# Nanobody swaps against an anti-sigma 70 factor

The target was the anti-RNA polymerase sigma 70 factor of Gammaproteobacteria.

Target sequence: MASTSPSATAQWQRIETLVQAWLDERQQLIVLLCTLQGVRGLSSREPQQKQLQQFCELLMDYISAGYFEVYRELVNEARHFHRENPALTHHILRQLDSSTDEALAFNADFENPGTCAELKAQLPQRISLLMQTLEERFALEDQLILSIHQQEPPLRQAMH

The binder was a nanobody (VHH) of 120 residues, with this starting sequence: QWQLVESGGGLVQAGGSLRLSCTASGFTLSDYIMAWYRQTAGNEREWVAFITRGDAIMYAKSVKGRFTISRDNAKNTVYLQMNSLKPEDTAVYYCATISLDFEEFPSIHWGQGTPVTVSS

The two are predicted to dock like this:
């Protein structure tokens, strides 16, 4: 009864591997962000500055991998397996714009803040706001994944 | 209809500079995420810079600090200022608009490319 297309299964597994690697990156991002929020400023400025630079680098990697690897492959998967929901997909992807802009603004200020006392004084509040922004972004990304990819590899699904 | 036309490529010595231009026709450039890609012989195109609808900017690690993307909405044009060029920057450079929805741009729209050669 059940039959699988080896091509469809292989393609699904490739995308599953891609999504899992990207979500692992997200987890590292969350851990590092929480570490930055939990540091009370008792550490030397050098360790905190290195952690901030690592966070900004990972943030840019995560954002860019979203656009140039993950979102594109998910949209292509939806077409290939006939799971298109153009209205939902359009809605989700357009709603990512504001959090992209906020992440890039954070990176612009904090990747290399130098000795700017005003930026350093803002950092705890800016981290808290970025955490809220990223939580909203992650929820949108999870909706996209769930709507397109969450299921087991396709066995032989109706194309409706 | 929708066109992207790149210009400004050429031959330059290592350490030199070039400014690429990409002019859009048939659509309003500021309504979309715009990007520069490059392609070396035998390789896939790789992303180097993009600018969001809100003018937020991201660069690939390999070009950060050396390249600057900008947009002039009045001229419907996006630019890539390339400074401190290295031989590994030798590639064909493509302007692209990125749309991820099904109706407008189910995929990337590309220009024809403008070749850049950086001699050592």
């Amino acid at each position: 009864m059940a039959s699988t297309s080896p091509s469809a299964t292989a393609q699904w597994q490739r995308i599953e591997t891609l999504v899992q690697a990207w979500l692992d990156e997200r987890q590292q991002l969350i851990v590092l962000l929480c570490t930055l929020q939990g540091v009370r400023g008792l550490s030397s400025r050098e360790p905190q500055q290195k952690q901030l630079q690592q966070f900004c680098e990972l943030l840019m990697d995560y954002i860019s991998a979203g656009y140039f690897e993950v979102y594109r492959e998910l949209v292509n998967e939806a077409r290939h397996f006939h799971r298109e929901n153009p209205a939902l997909t359009h809605h989700i992807l357009r709603q990512l714009d504001s959090s992209t802009d906020e992440a890039l603004a954070f990176n612009a200020d904090f990747e290399n803040p130098g000795t700017c006392a005003e930026l350093k004084a803002q950092l705890p509040q800016r981290i808290s706001l970025l955490m809220q922004t990223l939580e909203e972004r992650f929820a949108l990304e999870d909706q996209l994944i769930l709507s397109i990819h969450q299921q087991e590899p396709p066995l032989r699904q109706a194309m409706h | 209809q929708w066109q992207l036309v790149e210009s400004g490529g050429g031959l330059v010595q290592a350490g030199g500079s070039l400014r690429l231009s990409c002019t859009a026709s048939g659509f309003t450039l500021s309504d979309y995420i715009m990007a520069w890609y490059r392609q070396t012989a035998g390789n896939e195109r790789e992303w180097v810079a993009f600018i969001t609808r809100g003018d937020a900017i991201m660069y690939a690690k390999s070009v950060k600090g050396r390249f600057t993307i900008s947009r002039d909405n009045a001229k419907n044009t996006v630019y890539l200022q390339m400074n401190s060029l290295k031989p590994e920057d030798t590639a064909v450079y493509y302007c692209a608009t990125i749309s991820l929805d099904f109706e407008e741009f189910p995929s990337i729209h590309w220009g024809q490319g403008t070749p850049v050669t950086v001699s050592s």

The site lay on the target's helices. It combined aromatic and aliphatic side chains, including M60, Y67, F68, Y71, V75, L93 and L104, with polar ones such as R79, H90, R94, D97, D101 and E111. Residues are numbered sequentially along each chain, without an antibody scheme.

Each mutant was built on the template, meaning the best design up to that point. All structures, and all verdicts on whether a swap helped, hurt or left binding alone, were computed rather than measured.

## 1. F50S/A56E/D101H

In the binder's CDR2, F50 rested on target Y67 and F68, and A56 on target D101 and L104. The binder's own D101, in CDR3, grazed target R79 and H90. Predicted affinity decreased sharply, and the mutant could not be placed reliably on the target. Losing the ring or bringing a glutamate near target D101 could each have hurt.

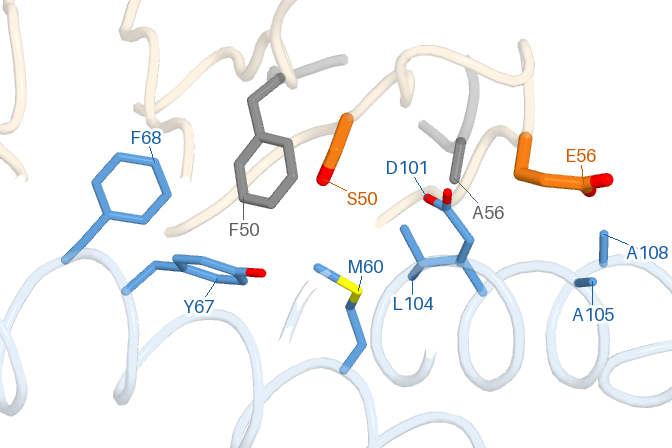
F50S and A56E near target Y67, F68, D101 and L104, with old side chains in gray, new ones in orange and target residues in blue. Each close-up shows one of several predicted models, with close polar atoms joined by dashes; the discussion ignores those that don't recur across predictions.

## 2. F50Y

This swap added a hydroxyl to the binder ring that lay against target Y67 and F68. The mutant was expected to be a much weaker binder, and its position on the target was uncertain. The spot may have lacked either room or a hydrogen-bond partner for the hydroxyl.

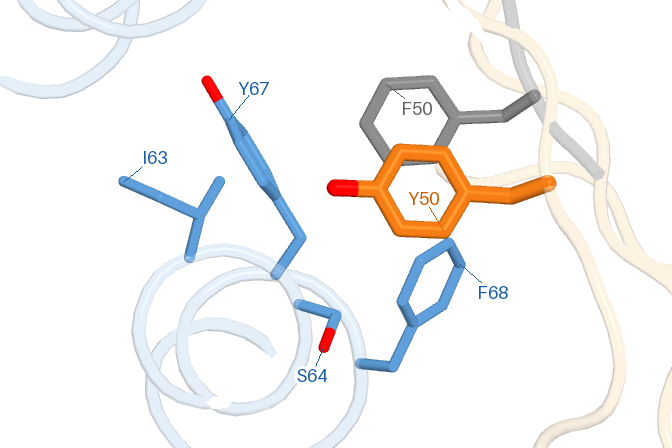
F50Y beside target I63, S64, Y67 and F68.

## 3. R53N/L100V/F102Y

Binder R53, in CDR2, formed a salt bridge with target D97 while sitting near the similarly charged R94. In CDR3, L100 touched target Y67 and L93, and F102 met target V75, R79, P86 and T89. The result was a large predicted loss, with no dependable binding geometry. Removal of the salt bridge and the shorter reach of valine were both plausible causes.

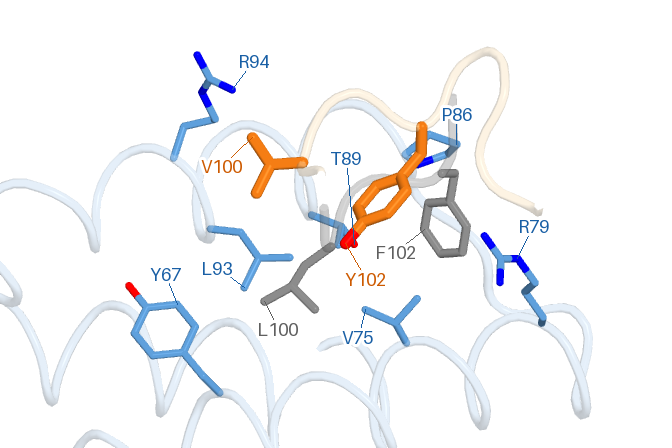
F102Y and L100V, overlaid on the template's pose, with target Y67, V75, R79, P86, T89 and L93.

## 4. I33T

I33, in the binder's CDR1, leaned on target Y67. Threonine was expected to reduce affinity, and no trustworthy complex emerged. It kept the branched shape of isoleucine but was smaller and more polar, which probably made it a poorer partner for the ring.

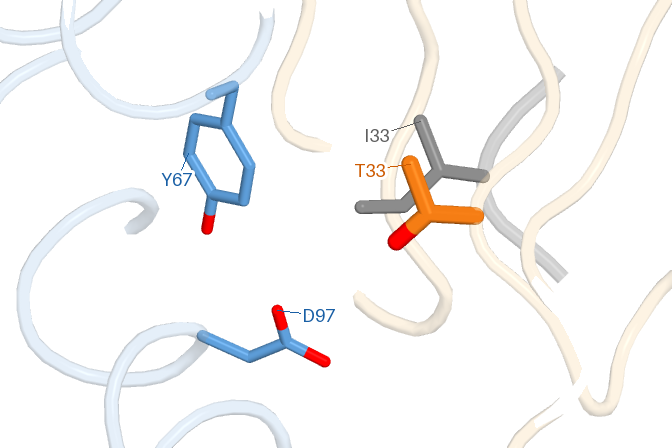
I33T with target Y67 and D97.

## 5. F50R

A flexible, positively charged arginine replaced the binder phenylalanine next to target Y67 and F68. This was predicted to destabilize the complex severely, and the new contacts could not be assigned. Arginine can stack on aromatic rings, but here the cost of burying its charge may have outweighed any benefit.

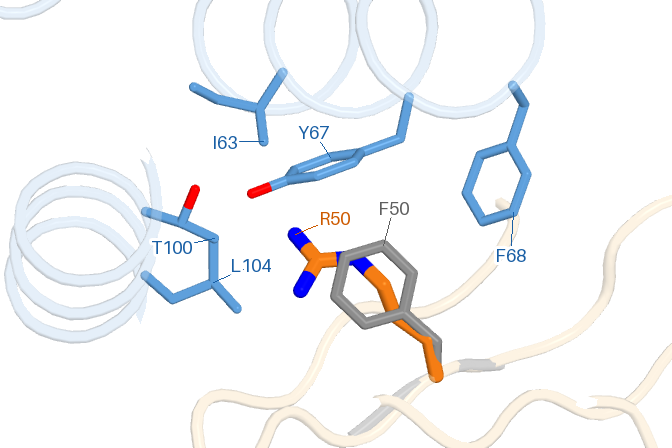
F50R, superimposed on the template's pose, among target Y67, F68, T100 and L104.

## 6. R53I/D101Y/F102L

Binder R53 had paired with target D97, binder D101 had skimmed target R79 and H90, and binder F102 had covered the target patch around V75 and P86. Predicted affinity fell steeply. No clear pose was available to explain why, although losing the charge pair or the ring at 102 might have contributed.

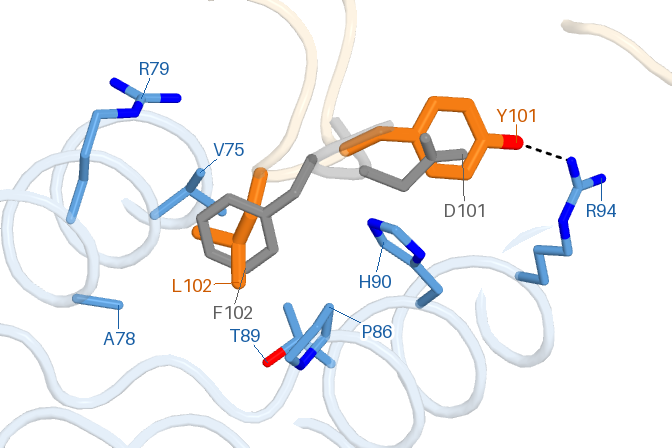
F102L and D101Y facing target V75, R79, P86, T89 and H90.

## 7. F50L

Leucine kept binder position 50 hydrophobic but removed the ring that met target Y67 and F68. A much weaker binder was expected, and its placement was unresolved. Hydrophobicity alone seemed insufficient, perhaps because these target residues needed a broad, flat partner.

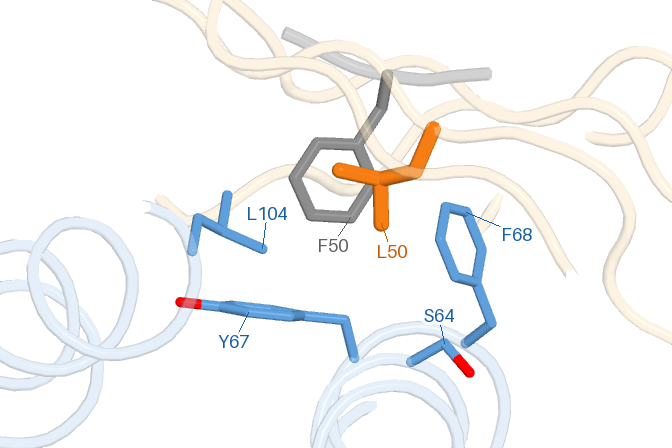
F50L next to target S64, Y67, F68 and L104.

## 8. R53N/I57A/F102W

On the binder, R53 bridged to target D97, I57 in CDR2 brushed target L104, and F102 lay against target V75, R79, P86 and T89. The combination was expected to reduce affinity greatly and gave no reliable complex. The missing positive charge or the bulk of tryptophan could have been responsible, but neither was tested alone.

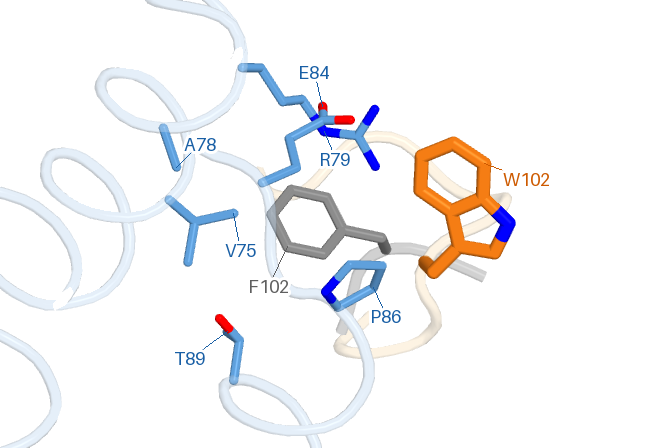
F102W among target V75, R79, P86 and T89.

## 9. D31Y/A56V/D101E

Binder D31, in CDR1, only just reached target R94. Binder A56 sat against target D101 and L104, while binder D101 made glancing contact with target R79 and H90. The outcome was a predicted loss, and the binding mode remained uncertain. Valine may have crowded a space suited to alanine, though the other swaps could not be excluded.

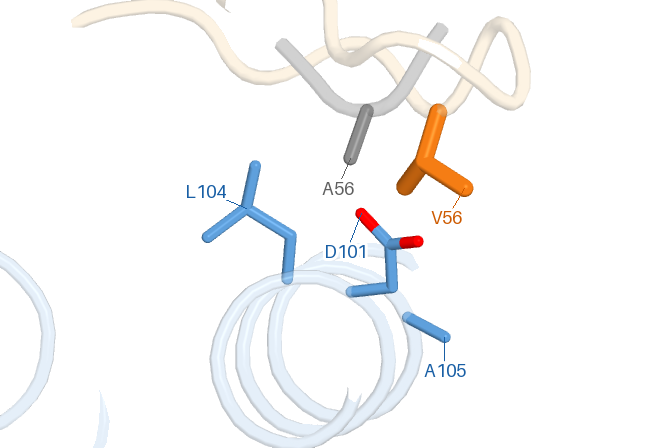
A56V beside target D101, L104 and A105.

## 10. M58Y

M58, in the binder's CDR2, touched target M60 and L104. With tyrosine there, predicted affinity decreased and no convincing pose was found. A rigid ring probably followed this hydrophobic surface less easily than flexible methionine.

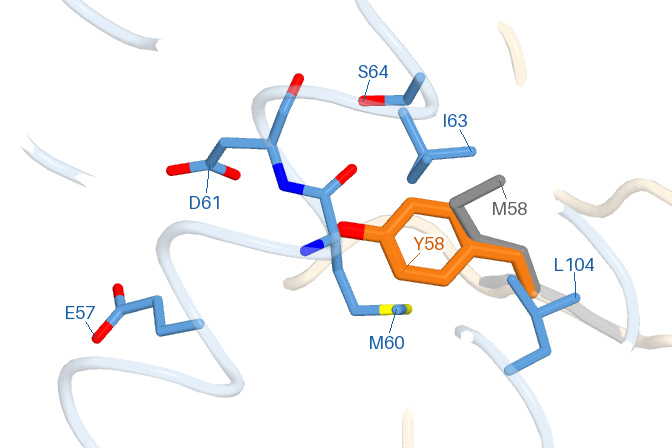
M58Y, laid onto the template's pose, with target M60, I63, S64 and L104.

## 11. D101E/P106D/I108L

All three swaps fell in the binder's CDR3. There, D101 lightly touched target R79 and H90, P106 had no persistent target contact, and I108 rested on target R72. The mutant was expected to be a far stronger binder and became the template, carrying all three swaps forward.

Binder E101 now packed against target H90 and hydrogen-bonded to it, plausibly through the extra reach of glutamate. Neither D106 nor L108 held a steady contact with the target, and binder L100 left target Y67. The H90 bond was an attractive explanation, but D101E had also been part of the predicted loss in mutant 9, and the other two swaps could have helped by reshaping the loop.

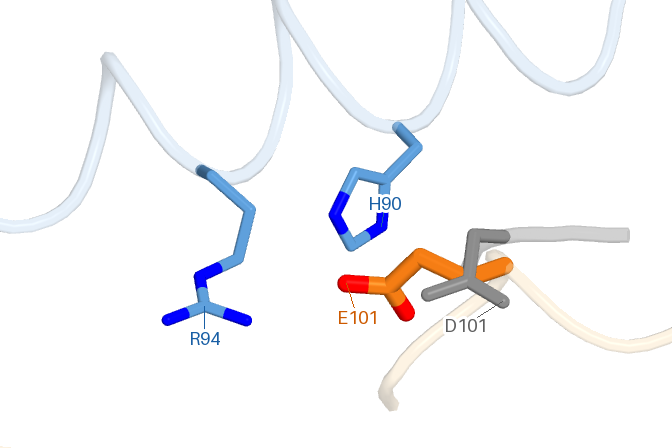
D101E with target H90 and R94.

## 12. L100F

In the new template, binder L100 lay among target Y71, R72, V75 and L93. Phenylalanine was predicted to stabilize the complex, and this mutant became the template. F100 kept the same neighbors, while binder F50 gained a contact with target T100. The larger ring probably filled this mostly hydrophobic pocket more completely.

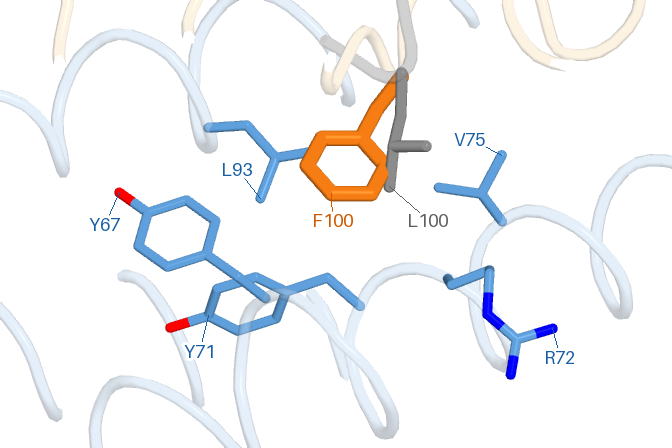
L100F among target Y67, Y71, R72, V75 and L93.

## 13. R53P/I57T/E101D

Binder R53 lay along target R94 and paired with D97. Binder I57 grazed target L104, and binder E101 rested on target H90. A large predicted loss followed.

P53 made no lasting contact, T57 still grazed L104, and the shortened side chain at 101 scarcely reached H90. Binder F50 also lost target Y67, and binder A56 lost target D101. Proline may have both removed the salt bridge and distorted CDR2, with the looser H90 contact adding to the cost.

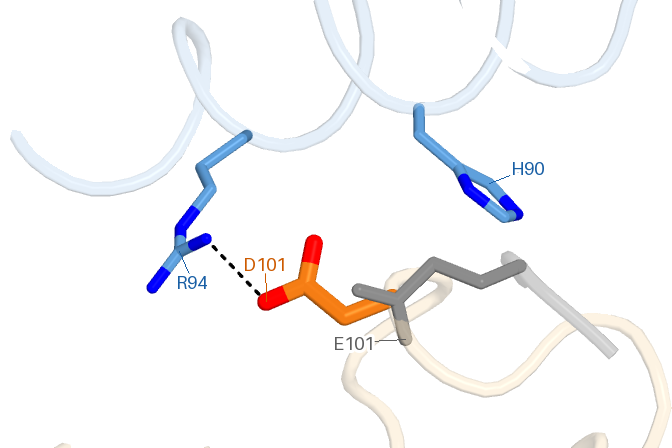
E101D near target H90 and R94.

## 14. F50L/R53D/E103S

Binder F50 contacted target Y67, F68, T100 and L104, and binder R53 bridged to target D97. E103, in CDR3, formed a salt bridge with target R79. Together the swaps were predicted to destabilize the complex greatly.

L50 retained only F68, and D53 put a negative charge near target D101. S103 touched target H90 in place of R79, and binder F100 lost target R72. Reduced packing and charge repulsion were likely causes, the former consistent with F50L alone in mutant 7.

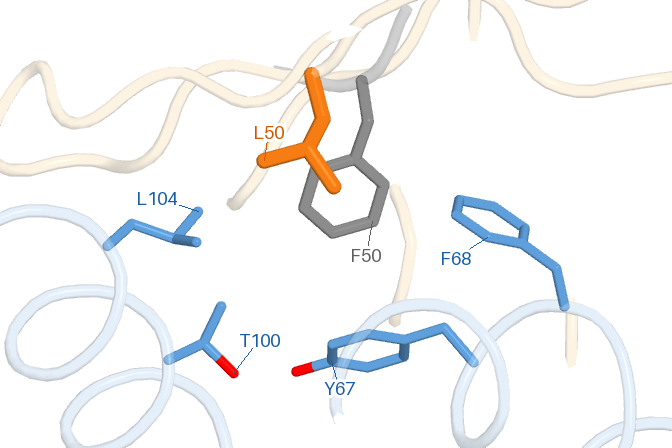
F50L with target Y67, F68, T100 and L104.

## 15. F50V/R53Y/E101S

These swaps replaced the binder's ring on target Y67 and F68, its arginine at target D97 and its glutamate against target H90. Predicted affinity dropped a long way, and the modelled arrangement was too uncertain to interpret. The small valine was a reasonable suspect given the earlier swaps at 50, but its share was unknown.

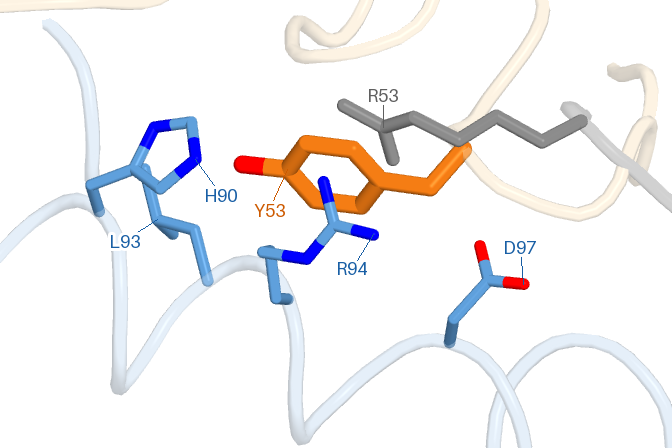
R53Y beside target H90, L93, R94 and D97.

## 16. E101K

This swap reversed the charge of the binder residue lying against target H90. The mutant was expected to be a much weaker binder. K101 still packed on H90, so the contacts did not explain the result. Electrostatics might have, since target R79 and R94 made this region positive.

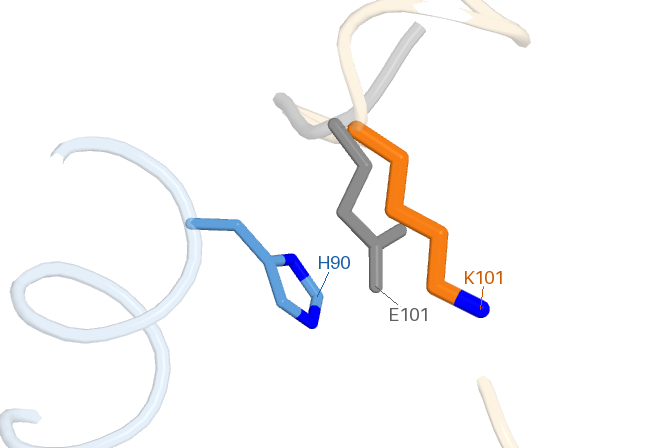
E101K next to target H90.

## 17. I57T/M58G/E103D

Binder I57 brushed target L104, binder M58 spread over target M60, I63, S64 and L104, and binder E103 paired with target R79. Predicted affinity was about unchanged, and the template was retained.

T57 still brushed L104, G58 made only faint contact with M60 and L104, and D103 had no steady partner. Binder F50 gained target M60 while losing Y67 and T100. That rearrangement may have offset the missing methionine, but the contacts did not fully account for the tolerance.

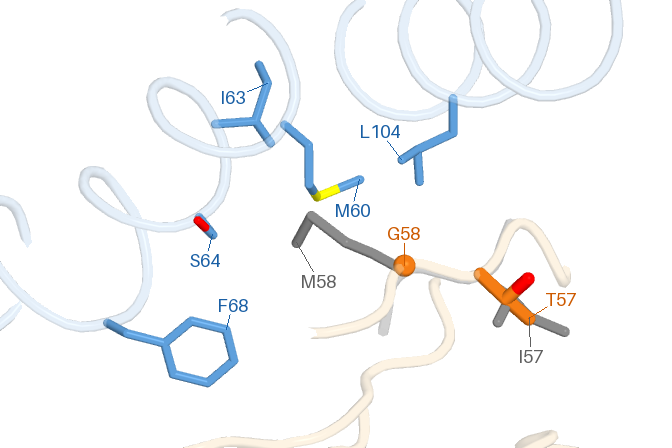
M58G and I57T with target M60, I63, S64, F68 and L104.

## 18. E103D

Here the only change was to shorten the binder glutamate that formed a salt bridge with target R79. Affinity was expected to stay roughly level, and the swap was not carried forward. D103 merely skimmed target V75 and R79. The bridge apparently added little, as is common for ion pairs exposed to water.

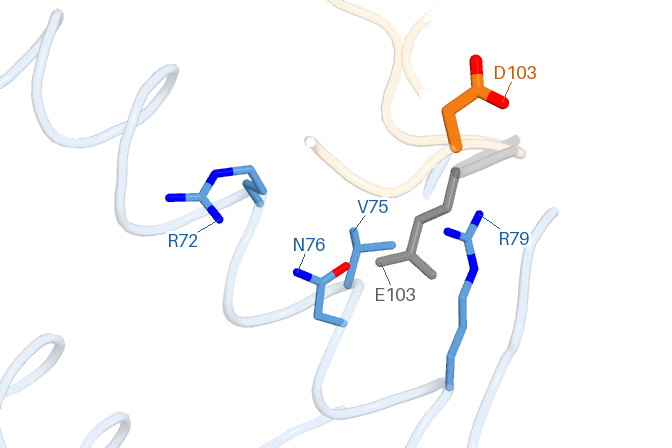
E103D near target R72, V75, N76 and R79.

## The final design and what the target favored

The best design was mutant 12, which carried L100F/D101E/P106D/I108L. It was expected to be a far stronger binder than the starting nanobody, and its interface was predicted with confidence.

Final sequence: QWQLVESGGGLVQAGGSLRLSCTASGFTLSDYIMAWYRQTAGNEREWVAFITRGDAIMYAKSVKGRFTISRDNAKNTVYLQMNSLKPEDTAVYYCATISFEFEEFDSLHWGQGTPVTVSS

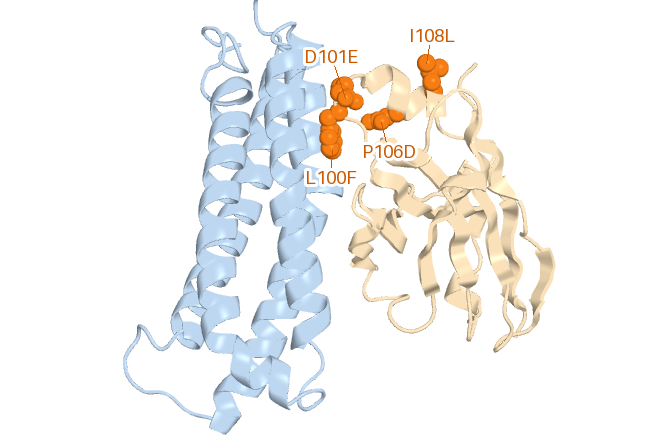
The whole final complex, with the target in pale blue, the binder in pale orange and the side chains that differ from the start as orange spheres.

The predictions favored a hydrophobic core around target Y67 and F68, formed by binder I33, A35, Y37, W47, F50 and I98. Phenylalanine suited position 50 much better than tyrosine, leucine or arginine, and isoleucine suited 33 better than threonine. At binder position 100, phenylalanine was preferred to leucine against target Y71, R72, V75 and L93.

Around that core, they favored glutamate at binder 101 beside target H90, though its predicted gain came only together with D106 and L108. Binder R53, paired with target D97, and the small A56 also looked worth keeping, with the caveat that neither was changed alone. The same caveat applied to binder F102, which was no longer among the main contacts of the final complex.

Binder 103 tolerated a shorter acid, and 58 accepted glycine in one combination. The changes the predictions argued against were a bulky ring at 58, a small polar residue at 33, a positive charge at 101 and every tested replacement for F50.